User: One lysine of the target, a bacterial putative pre-16S rRNA nuclease, sits ringed by binder side chains, two of them aspartates. How do mutations there and elsewhere affect this 79-residue minibinder?

Target: MRIMGLDVGTKRIGVAVSDELLLTAQGRTTIERKVLKDDLDEIANLAKDSSVSEIVVGLPLNMNGTYSAKTKEVVEFIGELQQHIDIPVKTYDERLTTVQVERTLIEADVSRAKRKRLSDKLAAQVILQGYLDSMRRTVK

Starting binder: QSEEERLEEQIRGFSRINIAYSFWEDDPDDETLAALYNAMRRFADRFSEEEADRFFRLNPELGRHFEEYKRALAEARAQ

Predicted complex (target, then binder):
């Protein structure tokens, strides 16, 4: 049982997968988007290959918590994804990861220049790690 | 320190290694490799080898890099 994290963009989707103990997230790949059906099929295949039982999608809210145009696009994508696969799809508020990400990257001694070049895969990894951490606080 | 708190520290430490590894994968150079090894050093300094090995079994590719880090450290101490 693993959890998959997604960072959904207009041209690419970042994919990360957890370990079997649901402790840590690892970046898996970046999907180059084609048409919606192909994108959803690729996600479903990756989920099957990794025995994924849940998907979490980063929700790119405005800092004040309102929906942007980007947020609405991601919500629409989630709706299509949920109709396409039988495993649950949840969201994770991306505002919750910003401070944790920056602190983690600084503590890993990643230079400021490289911190500005987050790949889609790494963005998904960070979203998923935030979700896993939040899960442990509520479940114990 | 509770066992829950120690587990959370281990998870945070291993997450830092995973992040540094992702940067190195995307852009392999001396800086990103040093960041990876620094994250590994911090983790190895705080936790036992048994605790560390349990996490590295969750990512075998990263485990190979951890063995390389340990080898490099042993060589440095031998000088």
């Amino acid at each position: 049982m693993r959890i998959m994290g997604l960072d959904v963009g207009t041209k690419r989707i970042g994919v990360a997968v957890s370990d079997e103990l649901l402790l840590t997230a690892q970046g898996r790949t970046t999907i180059e988007r084609k048409v919606l059906k192909d994108d959803l099929d690729e996600i479903a295949n990756l989920a099957k290959d990794s025995s994924v039982s849940e998907i979490v999608v980063g929700l790119p809210l405005n800092m004040n918590g309102t929906y942007s145009a980007k947020t609405k696009e991601v919500v629409e994508f989630i709706g299509e994804l949920q109709q396409h696969i039988d495993i649950p799809v949840k969201t994770y508020d991306e505002r919750l990861t910003t401070v944790q990400v920056e602190r983690t990257l600084i503590e890993a001694d990643v230079s400021r220049a490289k911190r500005k070049r987050l790949s889609d895969k790494l963005a998904a990894q960070v979203i998923l790690q935030g979700y896993l951490d939040s899960m442990r606080r509520t479940v114990k | 320190q509770s066992e829950e708190e120690r587990l959370e520290e281990q998870i945070r430490g291993f997450s830092r290694i995973n992040i540094a590894y992702s940067f190195w994968e995307d852009d392999p150079d001396d800086e990103t490799l040093a960041a990876l090894y620094n994250a590994m050093r911090r983790f190895a300094d705080r936790f036992s080898e048994e605790e560390a090995d349990r996490f590295f079994r969750l990512n075998p590719e990263l485990g190979r890099h951890f063995e390389e880090y340990k080898r490099a450290l042993a060589e440095a101490r031998a000088q």

Model: Every structure and binding outcome here comes from computation, not experiment. That lysine is target K114. Each step mutates the template, meaning the best design so far.

User: The first step makes E8Y and S22M in binder helix 1, where E8 salt-bridges target R136 and S22 hydrogen-bonds to target Q125. What happens?

Model: Computed binding goes down. Y8 only grazes target D133, while M22 rests against target L118, K121 and L122. The new packing probably cannot repay the lost polar bonds, though neither mutation is tested alone.

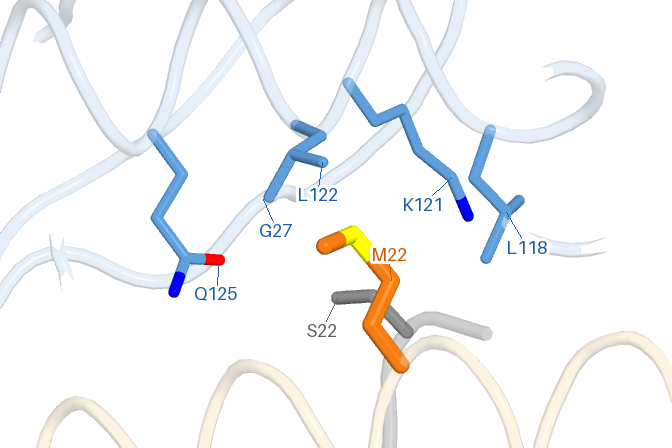
S22M, old side chain gray and new orange, with target L118, K121, L122 and Q125 in blue. In every panel, a dashed line is a polar contact in that particular model; the description keeps to bonds found in a majority of the models.

User: And D26T? That aspartate hydrogen-bonds to target S119 and salt-bridges target K121.

Model: It sends computed binding down. The binder shifts, and T26 lies against target L118 and K121. Neutral threonine cannot keep the salt bridge, a likely cost.

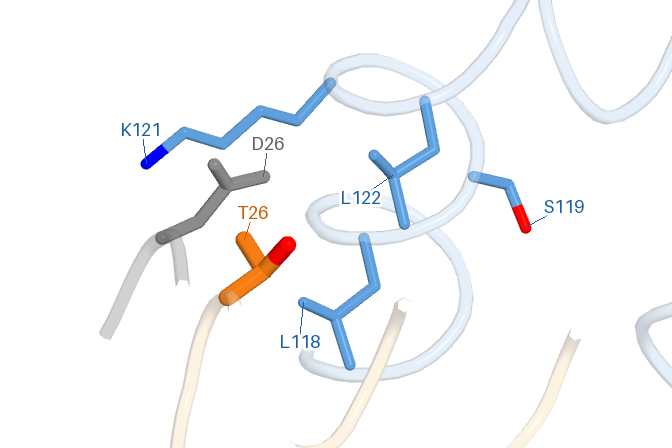
D26T beside target L118, S119 and K121.

User: What about E4L with E25P? E4 brushes target K140, and E25 pairs with target K121.

Model: Computed binding goes down sharply, and no reliable bound arrangement emerges. Proline removes a charge and may distort helix 1, but E4L could contribute.

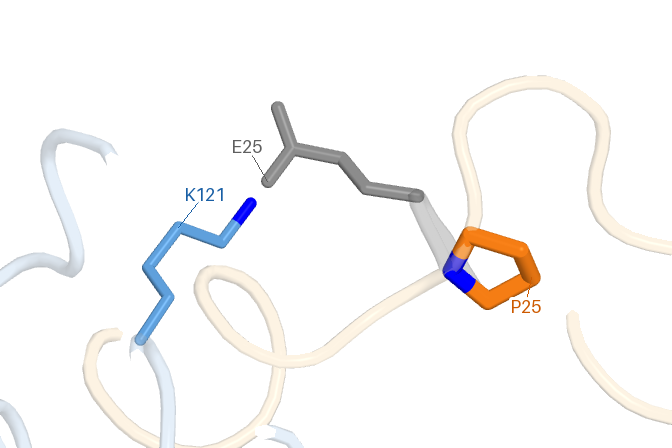
E25P near target K121, with the variant overlaid on the earlier pose.

User: Next come R16V and D29P. R16 contacts target T104 and salt-bridges target E107; D29, in the loop after helix 1, pairs with target K114.

Model: Computed binding goes far down, leaving the binder's placement uncertain. Neither replacement can form a salt bridge, and either loss might be responsible.

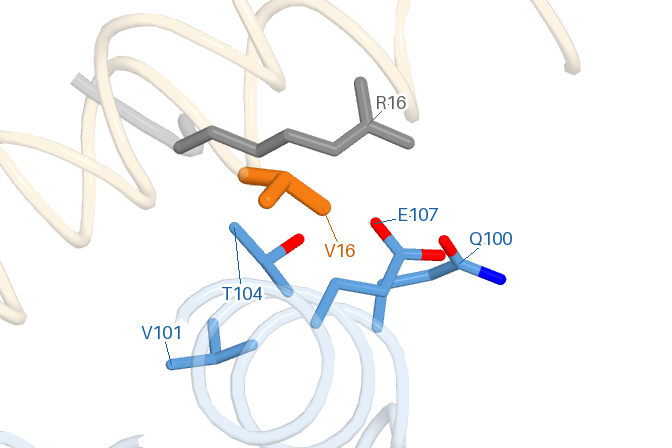
R16V with target T104 and E107.

User: How does F23L fare? The binder's ring touches target L105, V110, K114, R115, L118 and L122.

Model: Computed binding goes up, and this becomes the template. The leucine packs against target V110. Reduced contact does not explain the gain; perhaps a smaller hydrophobic side chain fits with less strain.

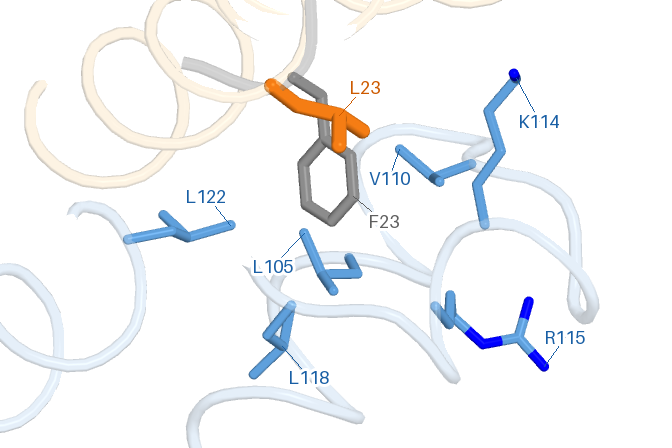
F23L among target L105, V110, K114, R115, L118 and L122.

User: Then S22H with L23V? Binder S22 bonds to target Q125, and binder L23 meets target V110.

Model: Together they take computed binding steeply down. H22 still bonds to target Q125 and reaches target G27, and V23 retains its partner. However, binder S15 and N18 lose hydrogen bonds and D26 its salt bridge, suggesting that the changed side-chain sizes unsettle helix 1.

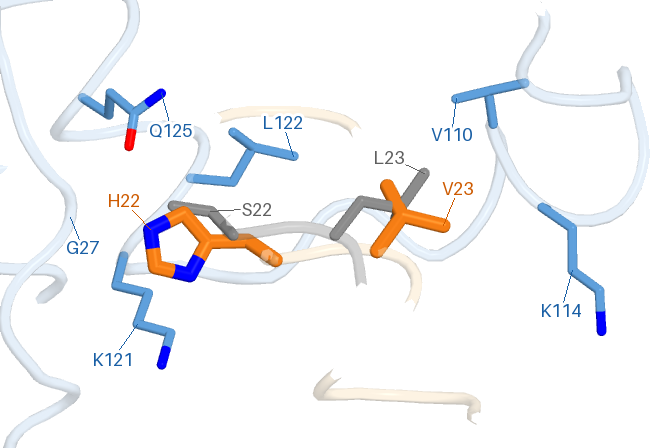
S22H and L23V with target G27, V110 and Q125.

User: What does S15A do? The serine touches and hydrogen-bonds to target Q129.

Model: Up goes computed binding, so the template now includes A15. It still contacts target Q129, without the hydrogen bond. Alanine's preference for helices may outweigh that loss.

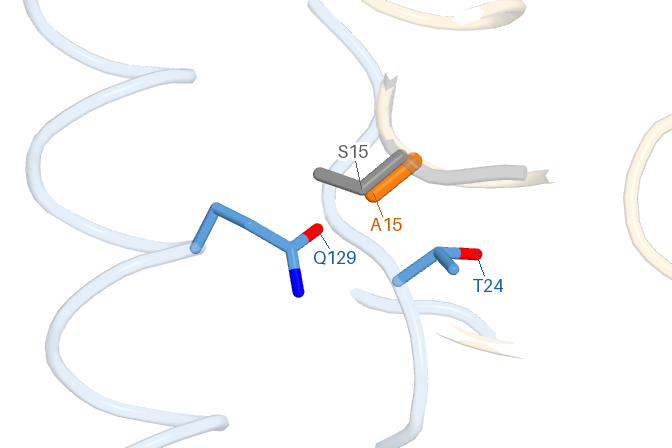
S15A beside target T24 and Q129.

User: And R16W, replacing the arginine that lies against target T104 and pairs with target E107?

Model: Computed binding holds about level, and the template keeps R16. W16 covers target T104, L105 and A108, so hydrophobic packing plausibly offsets the missing salt bridge.

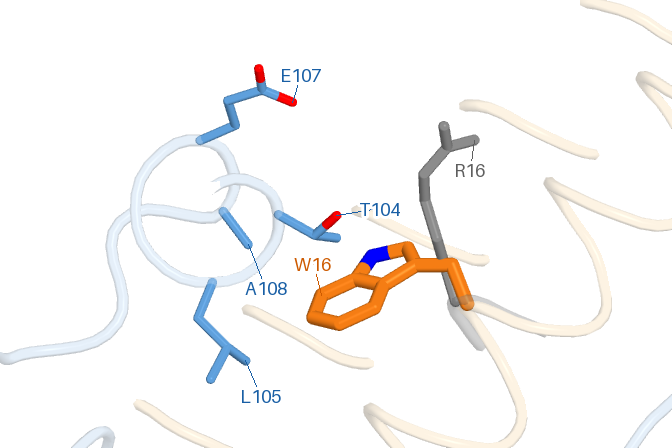
R16W with target T104, L105, E107 and A108.

User: What about D26T on this template? D26 still engages target S119 and K121.

Model: Again computed binding goes down. T26 scarcely reaches either partner, supporting the idea that this spot suits aspartate's carboxylate.

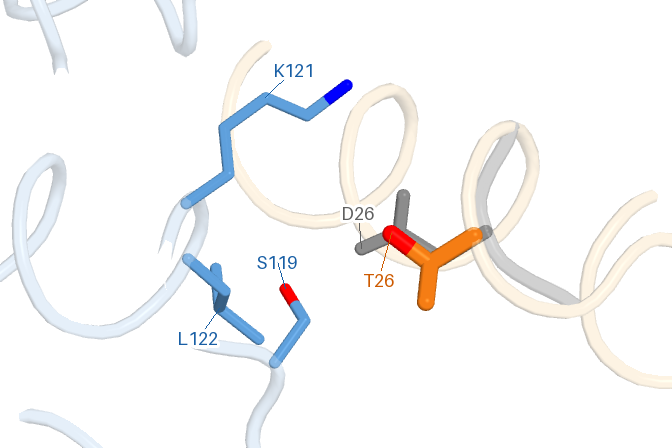
D26T near target S119, K121 and L122.

User: In the binder loop, D27 touches and salt-bridges target K114. What follows from D27Q?

Model: Computed binding is essentially unchanged, so D27 stays. Q27 remains against target K114 and bonds to the backbone of target R117, while binder E31 gains a salt bridge to that lysine, which may compensate.

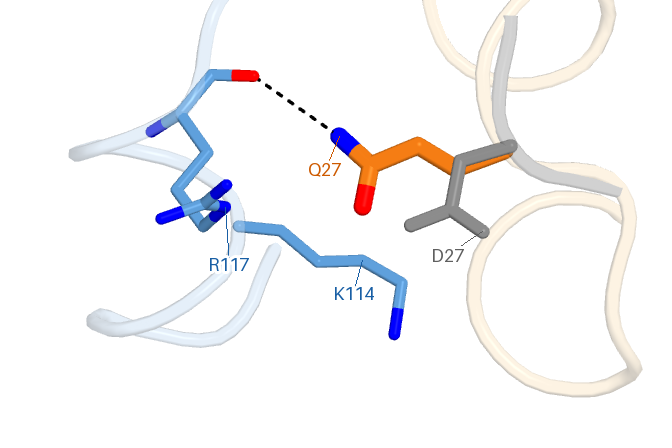
D27Q with target K114 and R117.

User: Now N38K with L58H. N38 skims target D109; L58 rests on target D19 and L21, and its backbone bonds to target Q26.

Model: Computed binding goes down a long way. K38 salt-bridges target D109 and contacts target E107 and A108, but H58 hardly meets the leucine's former partners. Lost packing may outweigh the new charge pair, though the mutations cannot be separated.

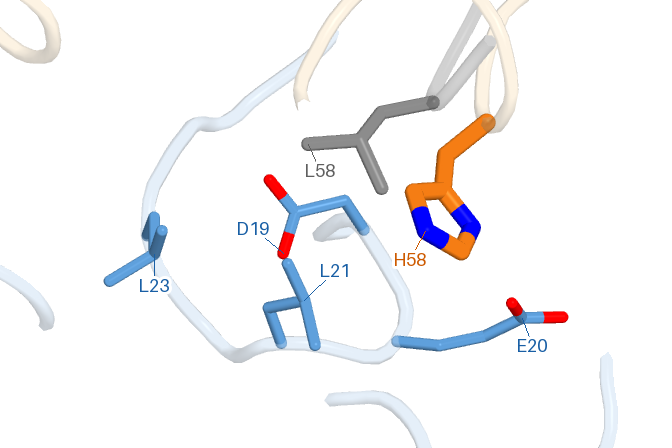
L58H near target D19, E20, L21 and L23.

User: How about I11M and A35L? I11 sits against target L23 and R136, while A35 lightly touches target A108 and V110.

Model: This pair drives computed binding far down. M11 keeps the same partners and L35 presses on target A108, but binder R16 loses its salt bridge to target E107. Extra bulk at 35 is one possible cause, flexibility at 11 another.

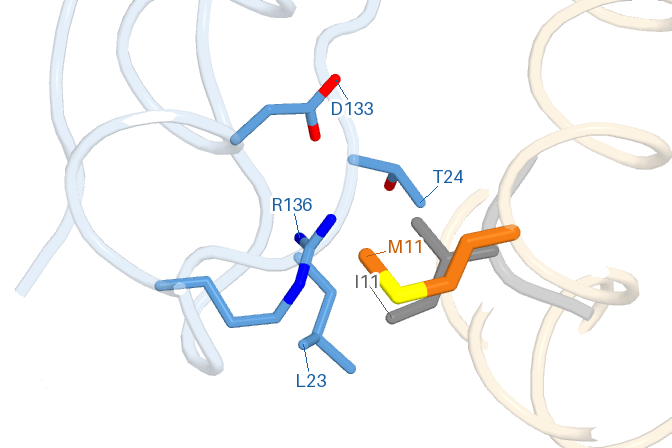
I11M with target L23, T24, D133 and R136.

User: And F14M with H65N? F14 leans on target T24, and H65, in helix 4, has no consistent target contact.

Model: Computed binding goes up, and both mutations join the template. M14 stays on target T24, N65 hydrogen-bonds to target Q26, and binder N18 gains bonds to target T24 and the A25 backbone. These bonds may explain the gain despite lost packing at binder L58, but neither mutation earns sole credit.

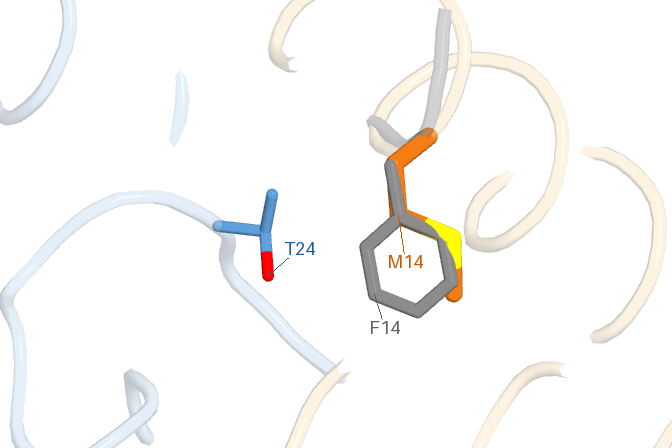
F14M beside target T24.

User: Binder L23 now contacts target V110 and L122. What does L23I change?

Model: Computed binding hardly moves, and leucine is retained. I23 packs against target L122, while binder D26 loses its salt bridge. Similar size and hydrophobicity probably make the swap tolerable.

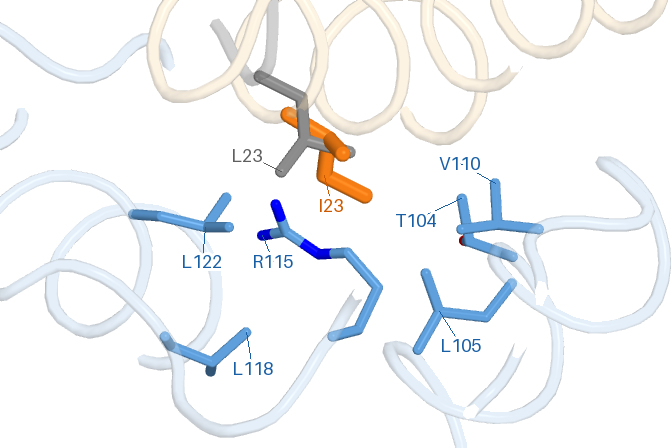
L23I among target L105, V110, L118 and L122.

User: What of E4A with I19R? E4 has no lasting contact, and I19 rests on target T104.

Model: Computed binding goes down heavily, with no dependable pose. A long, charged arginine near target L105 and L122 seems the likelier cause, although this step does not isolate it.

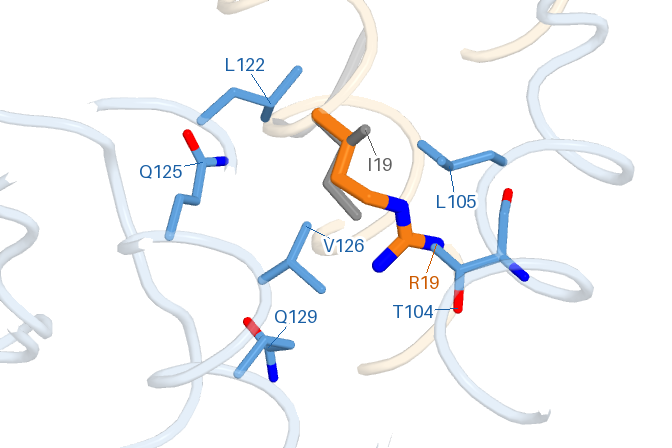
I19R overlaid on the earlier pose, near target T104, L105, L122 and Q125.

User: And D29S, at the loop aspartate that salt-bridges target K114?

Model: Computed binding goes down markedly. S29 finds no stable partner, binder T32 leaves target K114, and binder N65 loses its bond to target Q26. The aspartate appears to anchor the loop.

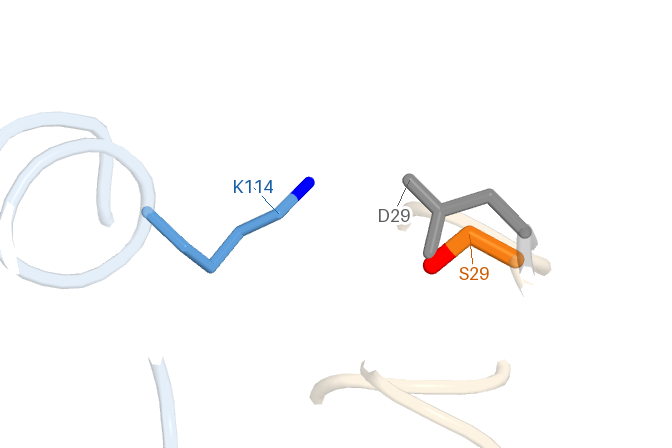
D29S beside target K114.

User: Which design comes out best, and what does this target want?

Model: The best carries F14M, S15A, F23L and H65N. Its computed binding is far above the start's, with a confidently predicted interface.

Final binder: QSEEERLEEQIRGMARINIAYSLWEDDPDDETLAALYNAMRRFADRFSEEEADRFFRLNPELGRNFEEYKRALAEARAQ

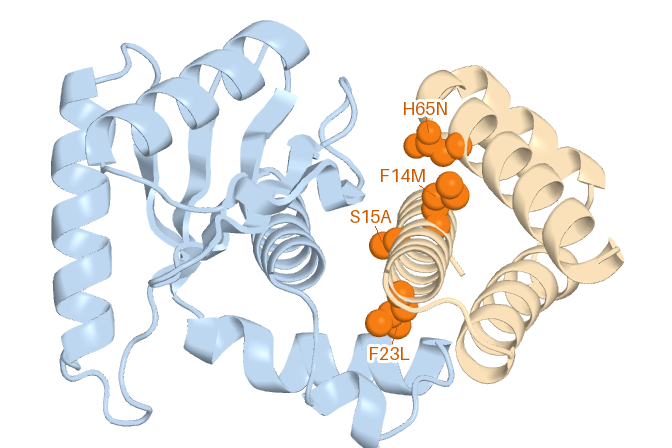
The final complex, target pale blue and binder pale orange, with mutated side chains as orange spheres.

The predictions favor acidic binder residues facing the target's lysines: D29 at K114 and D26 at K121, accompanied by the more replaceable D27 and by E25. Along helix 1 they favor hydrophobic I11 and I19, a small alanine at 15, and leucine or isoleucine over phenylalanine at 23. Position 16 accepts either arginine's charge or tryptophan's packing. Binder N18 and S22 supply hydrogen bonds around target T24, A25 and Q125, and M14 with N65 is favored as a pair, facing target T24 and Q26.

They disfavor trading binder D26 or D29 for a short neutral side chain. Less certainly, since these come from paired mutations, they disfavor proline at 25 or 29, arginine at 19, histidine at 58, and added bulk at 22 or 35.